Side-chain preferences of a minibinder against a bacterial copper resistance protein

A proline set in a β-strand marked the binding site on this bacterial copper resistance protein. Around it lay a leucine, a threonine and several basic residues, with an acidic loop at one edge. The starting design, a 90-residue minibinder, covered this surface with its first two helices.

Target sequence: MANILKEWLTLQLLTASFVVFFGSGLGWAHSKQEITIPANNAVLEEAPTELVLQFDKPMRITKLVLTNQSGKNFEVRRTDQMKHIRKLFVQLDPVPNGEYQVIWRGLSEDGHPMKGTFSFVVK

Starting binder sequence: SPERREYDAIFRIMYRILQRVVAERVARVFPAGSPAAERAINAALSRTVDRMWDAMDADPEHYFRAYRAVTGDPEATDRVFRRFVERLAQ

A model of the two together, with the target as the first chain:
């Protein structure tokens, strides 16, 4: 019990490192691979206006948050209407230079819960 | 871990119940299969799933006790967890 709760709270603080506890077909960390643009830990010379997340199975992404190092949330816009999709496009206004983290939560079509995070820097 | 497997099992149970509850409610207002019905279902599912996550994380032992108390009985499981889902779904 406490391990699952601690994992989720720790993920909210800073780190992309969390243990994925999902059952068969799932890993113990971010091993359910999503491919992201920007790539995790990317260093960008210009602020991105779009994020792309691609999943290995259709996912309903119920929450996606963009935060910087000081914990400020930045608005994002989505067109997926919370449907199950394999590719999520997220639009955003240019953000200031700094360090950013994207945190998301979602579920597969059979209701299996998943979450992940990725980070990037805007110089 | 055994705790993670129980958490996932409870989440799936509550999600399946939520799908039925939302579908029933939307069907009273919108034509089945219409774009408006689909948008309403998706919005209600996403909003309530997010609240389910937060509630389960805030007090996971409450849900584990309920899960263990129903001892795998399908009728008791549906009755107990439907009550939880309905409270979260308002």
């Amino acid at each position: 019990m406490a391990n699952i709760l601690k994992e989720w709270l720790t993920l909210q603080l800073l780190t992309a490192s969390f243990v994925v506890f999902f059952g068969s077909g799932l890993g113990w960390a971010h091993s359910k691979q999503e491919i992201t643009i920007p790539a995790n830990n990317a260093v960008l010379e210009e602020a991105p206006t779009e994020l792309v997340l691609q999943f290995d199975k259709p996912m309903r992404i119920t929450k996606l948050v963009l935060t910087n190092q000081s914990g400020k949330n930045f608005e994002v816009r989505r067109t997926d209407q919370m449907k199950h999709i394999r590719k999520l496009f997220v639009q955003l206004d240019p953000v200031p230079n700094g360090e950013y983290q994207v945190i998301w939560r979602g579920l597969s079509e059979d209701g299996h819960p998943m979450k992940g995070t990725f980070s990037f820097v805007v110089k | 871990s055994p705790e993670r497997r129980e958490y996932d099992a409870i989440f799936r149970i509550m999600y399946r119940i939520l799908q039925r509850v939302v579908a029933e409610r939307v069907a009273r207002v919108f034509p089945a299969g219409s774009p408006a019905a689909e948008r309403a279902i998706n919005a209600a599912l996403s909003r309530t799933v997010d609240r389910m996550w937060d509630a389960m994380d805030a007090d996971p032992e409450h849900y584990f006790r309920a899960y263990r108390a129903v001892t795998g009985d399908p009728e008791a499981t549906d009755r107990v967890f439907r009550r939880f889902v309905e409270r979260l779904a308002q």

All structures and outcomes described here were computed, and none was tested by experiment. Each variant was made from, and compared with, the best design so far, termed the reference.

(1) The R12Y variant was predicted to engage the target less strongly than the reference, here the starting design. On binder helix 1, Arg12 had formed a salt bridge with target Asp110 and had both packed against and hydrogen-bonded to His112. The variant could not be placed with confidence, so the loss of charge pairing at the acidic loop was only a likely explanation.

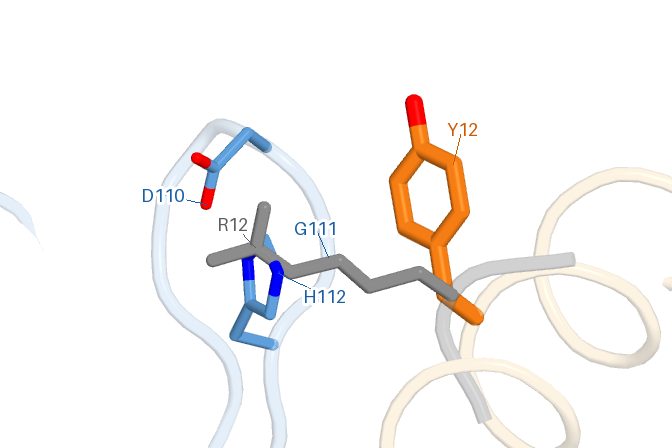
R12Y beside target Asp110, Gly111 and His112, with the old side chain in gray, the new one in orange and target residues in blue. The close-ups each come from a single predicted structure, whose polar contacts are dashed; only those that persist from model to model count as bonds in the text.

(2) S46T was flagged as possibly neutral for predicted affinity and was not retained. On binder helix 2, threonine lay against target Thr62 and Met82 as serine had, while binder Trp53 gained contact with target Leu107. The extra methyl group seemed to fit without benefit.

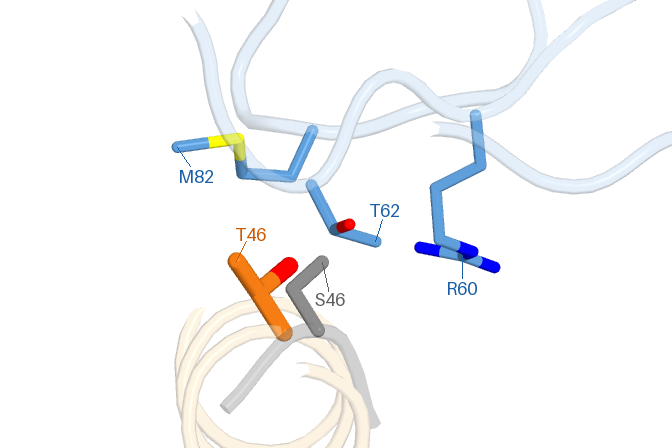
S46T with target Arg60, Thr62 and Met82.

(3) With D54Q, the binder was predicted to bind less tightly. Asp54, on helix 2, had made a salt bridge with target Arg105, which a neutral amide cannot reproduce. This was a plausible cause, although no reliable pose emerged to confirm it.

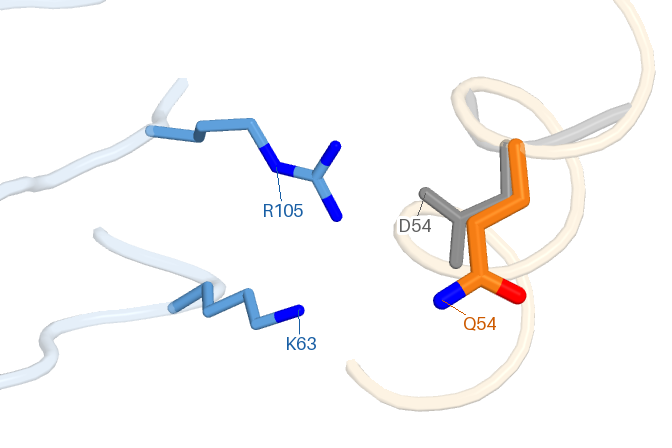
The D54Q variant laid onto the reference pose, with target Lys63 and Arg105.

(4) With D50T in place, modelled engagement was worse than for the reference. Binder Asp50, one helical turn from Asp54, had rested against target Lys63 and paired with Arg105. The variant's placement was uncertain, but an uncharged, branched threonine presumably suited this basic patch less well.

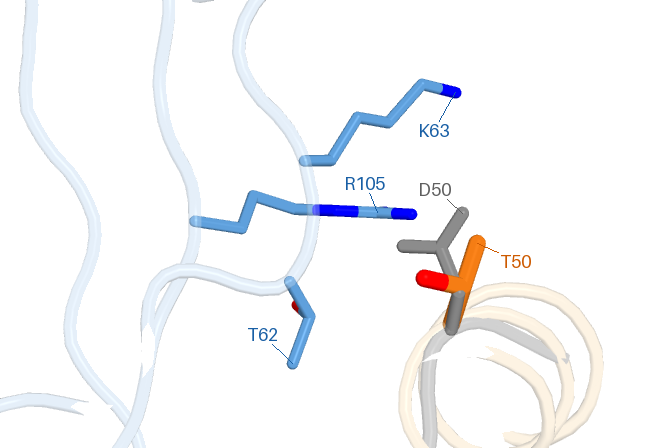
The D50T variant laid onto the reference pose, with target Thr62, Lys63 and Arg105.

(5) The D57W variant was computed to engage the target less strongly than the reference. Asp57, on binder helix 2, had no persistent target contact at this stage, and the tryptophan variant gave no dependable pose. The contacts did not explain the loss.

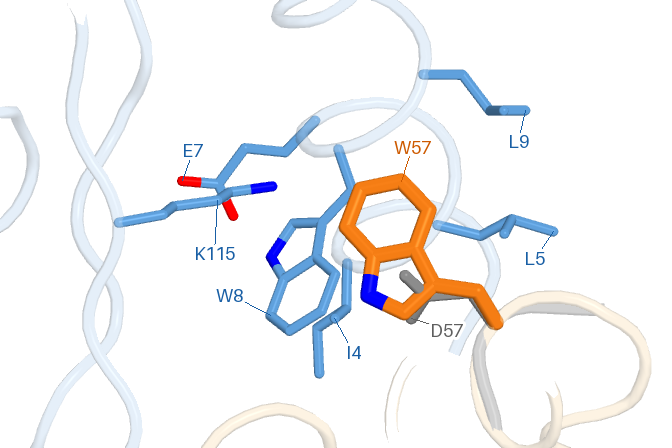
The D57W variant laid onto the reference pose, with target Ile4, Leu5, Glu7, Trp8, Leu9 and Lys115.

(6) W53F was flagged for a large gain in predicted affinity and became the reference. On binder helix 2, Trp53 had lain across target Arg105, Gly106, Pro113 and Met114. Phenylalanine exchanged Met114 for Lys115 and kept the rest, the pose shifted, and binder Tyr7 reached target Pro113. The smaller ring may have let the helices settle more favorably on the strands.

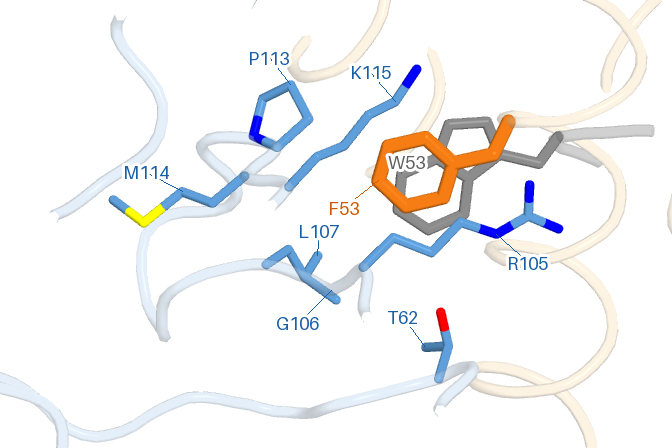
W53F with target Thr62, Arg105, Gly106, Leu107, Pro113, Met114 and Lys115.

(7) With S46T, now on the Phe53 background, the binder was predicted to bind about as tightly as the reference. Ser46 touched only target Met82 in the shifted pose, and threonine restored contact with Thr62. That added packing brought no evident advantage, and serine was kept.

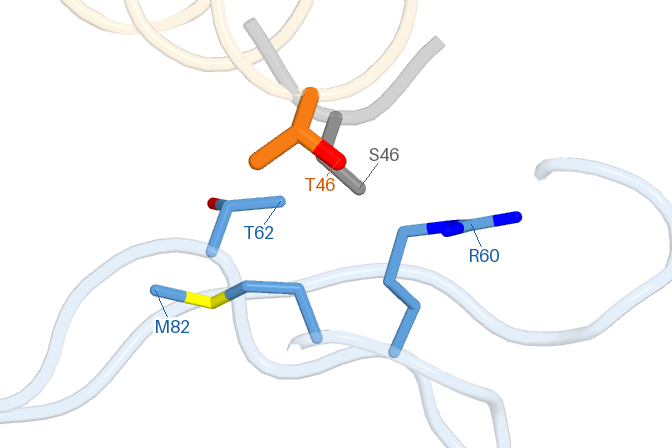
S46T with target Arg60, Thr62 and Met82.

(8) With P60I in place, predicted engagement was far worse. Pro60, in binder helix 3, had made no lasting contact with the target, and the variant could not be positioned reliably. Proline restricts the backbone and may have helped shape the binder, but the contacts offered no explanation.

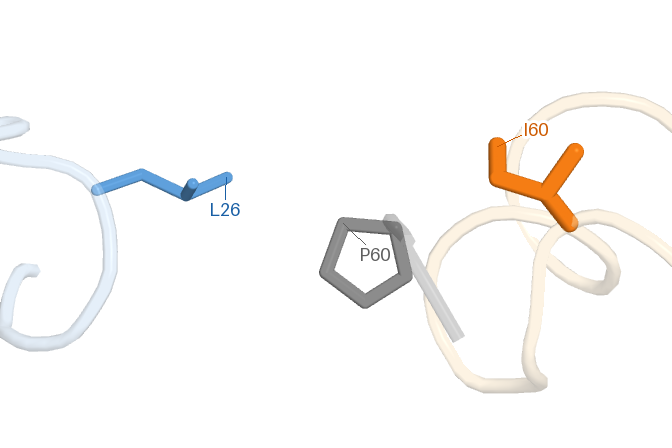
The P60I variant laid onto the reference pose, with target Leu26.

(9) The D54L variant was predicted to engage the target far less strongly than the reference. Leucine lost the salt bridge to target Arg105 and found no steady partner, and a backbone hydrogen bond between binder Asp50 and that arginine also disappeared. New contacts from binder Asn42 to the target Gln81 backbone and from binder Ser46 to target Thr62 did not compensate. Together with D54Q, this suggested that position 54 needed its negative charge.

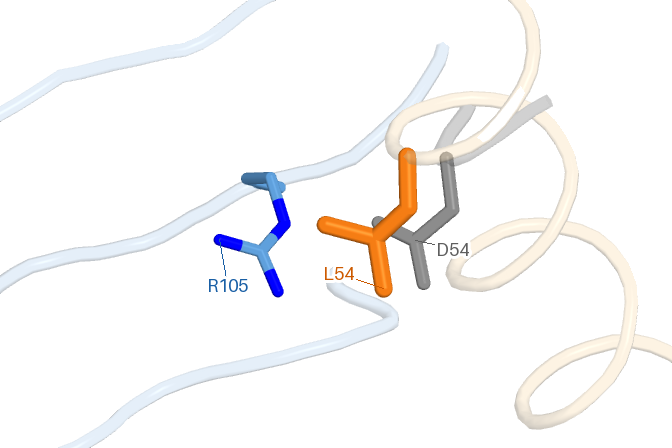
D54L with target Arg105.

(10) F11M was flagged for a gain in computed affinity and was carried forward with W53F. On binder helix 1, methionine packed against target Pro113 as phenylalanine had, while binder Tyr15 acquired hydrogen bonds to target Arg60 and His84. The flexible side chain may have preserved nonpolar contact while allowing the tyrosine, one turn away, to reach these partners.

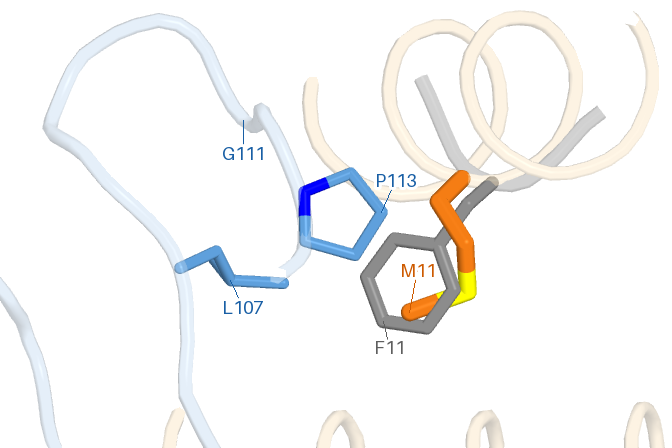
F11M with target Leu107, Gly111 and Pro113.

(11) With V49A, the binder was predicted to bind more tightly, and this variant became the reference. Val49, on helix 2, had packed against target Thr62 and Leu107, which alanine only grazed. However, binder Asp50 now packed against and hydrogen-bonded to Thr62, and binder Tyr7 met target Trp28. Removing bulk possibly allowed the neighboring aspartate a closer approach.

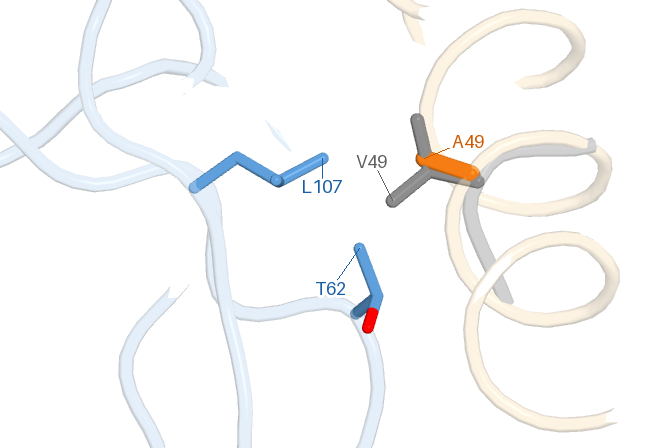
V49A with target Thr62 and Leu107, the old binder laid onto the new pose.

(12) With D50A in place, modelled engagement was worse than for the reference. Binder Asp50 by now had salt bridges to target Lys63 and Arg105, a hydrogen bond to Thr62 and a backbone hydrogen bond to Arg105. Alanine merely brushed Thr62. Other contacts rearranged, and the bridge from binder Asp54 to target Arg105 was among those lost, suggesting that Asp50 also helped position its neighbors.

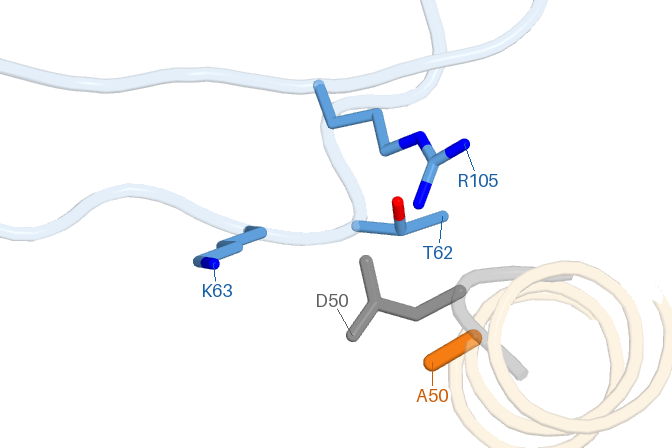
D50A with target Thr62, Lys63 and Arg105.

(13) The L45E variant was predicted to engage the target about as strongly as the reference and was not retained. On binder helix 2, glutamate kept leucine's packing against target Arg60 and added a salt bridge to it. Binder Ser46 also reached that arginine, and binder Gln19 bonded to the target Glu109 backbone. The cost of stripping water from the charged groups may have offset these gains.

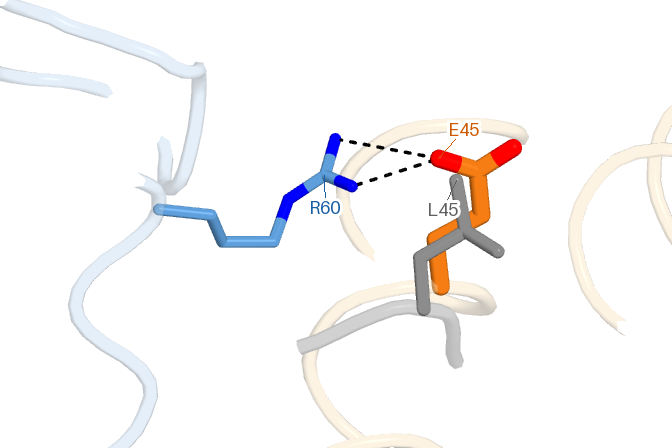
L45E with target Arg60.

(14) Q19R was flagged as making little difference to predicted affinity, and the reference stood. Gln19, on binder helix 1, had scarcely reached target Glu109, whereas arginine hydrogen-bonded to its backbone. Such a bond at the rim competes with water and was perhaps worth little.

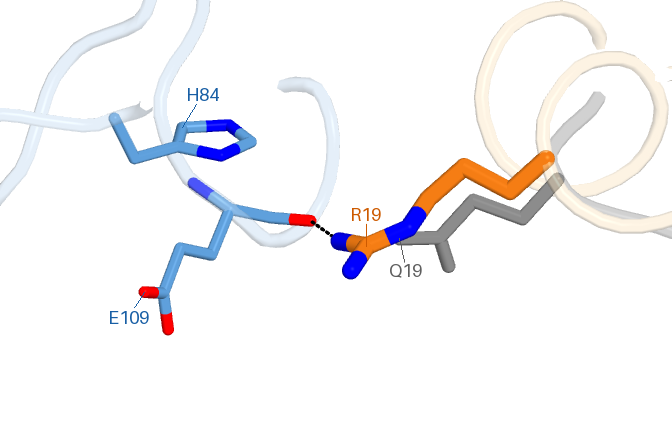
Q19R with target His84 and Glu109.

(15) With D50T, retested on the current reference, the binder was again expected to bind less tightly. Threonine made only glancing contact with target Thr62 and Arg105, and new hydrogen bonds from binder Asn42 and Ser46 to target Arg60 did not make up for the lost salt bridges. As with alanine, the missing carboxylate was the likeliest cause.

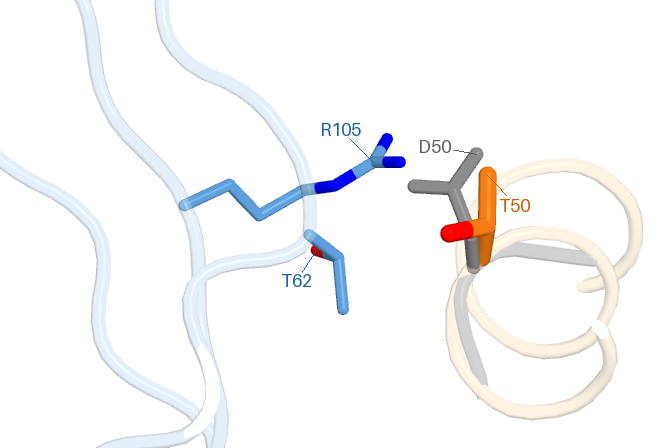
D50T with target Thr62 and Arg105, the old binder laid onto the new pose.

(16) With Y7I in place, computed engagement was far worse. Tyr7, on binder helix 1, had packed against target Trp28 and Pro113, whereas isoleucine held no steady contact. Binder Asp50 also lost its bridge to target Lys63, although binder Asp8 and Asp57 gained polar contacts with target His112 and Arg105, respectively. The shorter, branched side chain apparently lacked the reach of the aromatic ring.

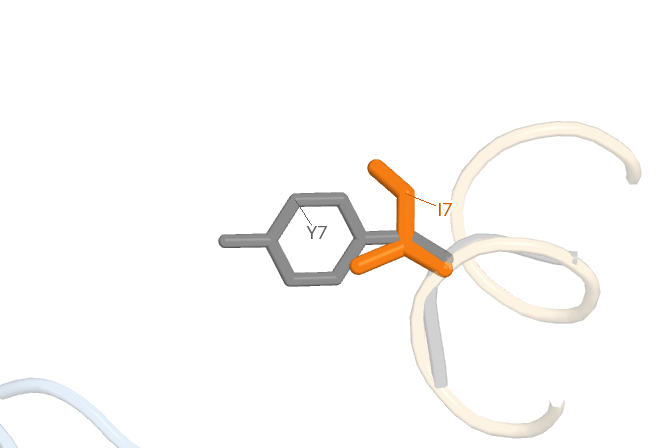
Y7I, the old binder laid onto the new pose, with no target residue close enough to be drawn.

(17) The Q19T variant was predicted to engage the target about as strongly as the reference and was not kept. Threonine gave up the marginal contact with target Glu109, and binder Tyr7 parted from target Trp28. Read alongside Q19R, this implied that position 19 contributed little.

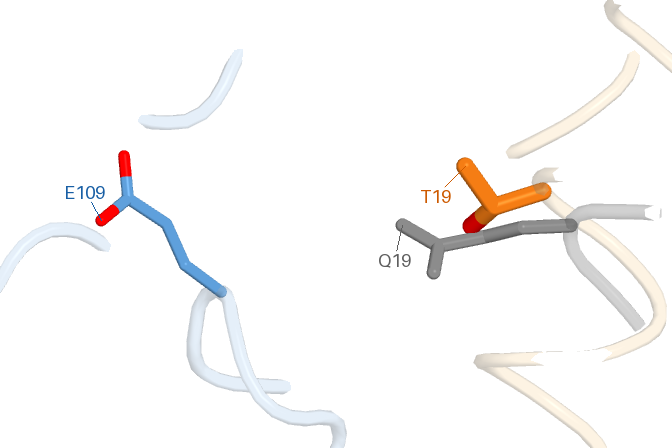
Q19T with target Glu109.

(18) Y15W was flagged for a large loss of predicted affinity. On binder helix 1, Tyr15 had hydrogen-bonded to target Arg60 and His84 while lying against His84, Leu107 and Gly111. Tryptophan is bulkier and lacks the hydroxyl, so it probably could not fill both roles, although no trustworthy pose was available to show this.

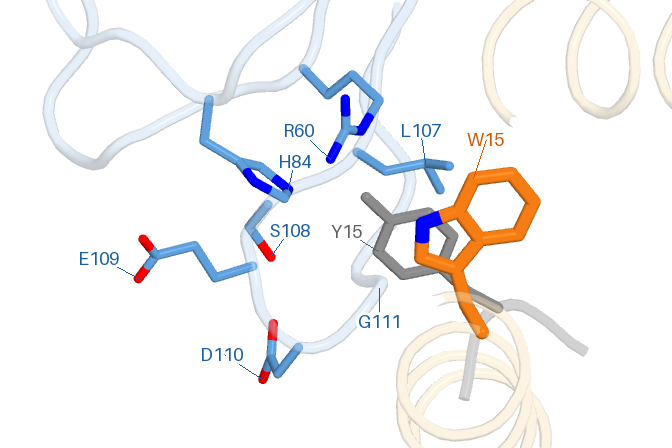
The Y15W variant laid onto the reference pose, with target Arg60, His84 and Leu107 through Gly111.

The best design overall was F11M/V49A/W53F, which ranked far above the starting design and had a confidently predicted interface.

Final binder sequence: SPERREYDAIMRIMYRILQRVVAERVARVFPAGSPAAERAINAALSRTADRMFDAMDADPEHYFRAYRAVTGDPEATDRVFRRFVERLAQ

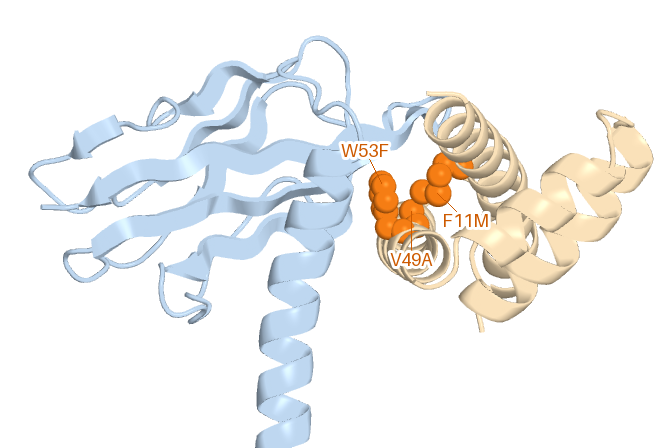
The whole final complex, with the target in pale blue, the binder in pale orange and the side chains that differ from the start as orange spheres.

Taken together, the predictions favored a binder that met the target's basic strands with acidic side chains on helix 2. Binder Asp50 paired with target Lys63 and Arg105, Asp54 with Arg105 and, in the final complex, Asp57 with Lys115. Between these charges, reduced bulk was preferred, with phenylalanine over tryptophan at binder position 53 and alanine over valine at 49. On helix 1, the predictions favored Tyr7 and a flexible Met11 against target Pro113, Arg12 beside target Gly111 and His112, and Tyr15 hydrogen-bonded to target Arg60 and His84.

The predictions argued against neutralizing the aspartates at binder positions 50, 54 and 57, and against isoleucine at 7 or 60, tyrosine at 12 and tryptophan at 15. Binder positions 19, 45 and 46 tolerated the substitutions tried, but added contacts there left predicted binding essentially unchanged. The computed gains came instead from smaller or more flexible nonpolar side chains facing target Leu107 and Pro113, with the surrounding charged and tyrosine residues left in place.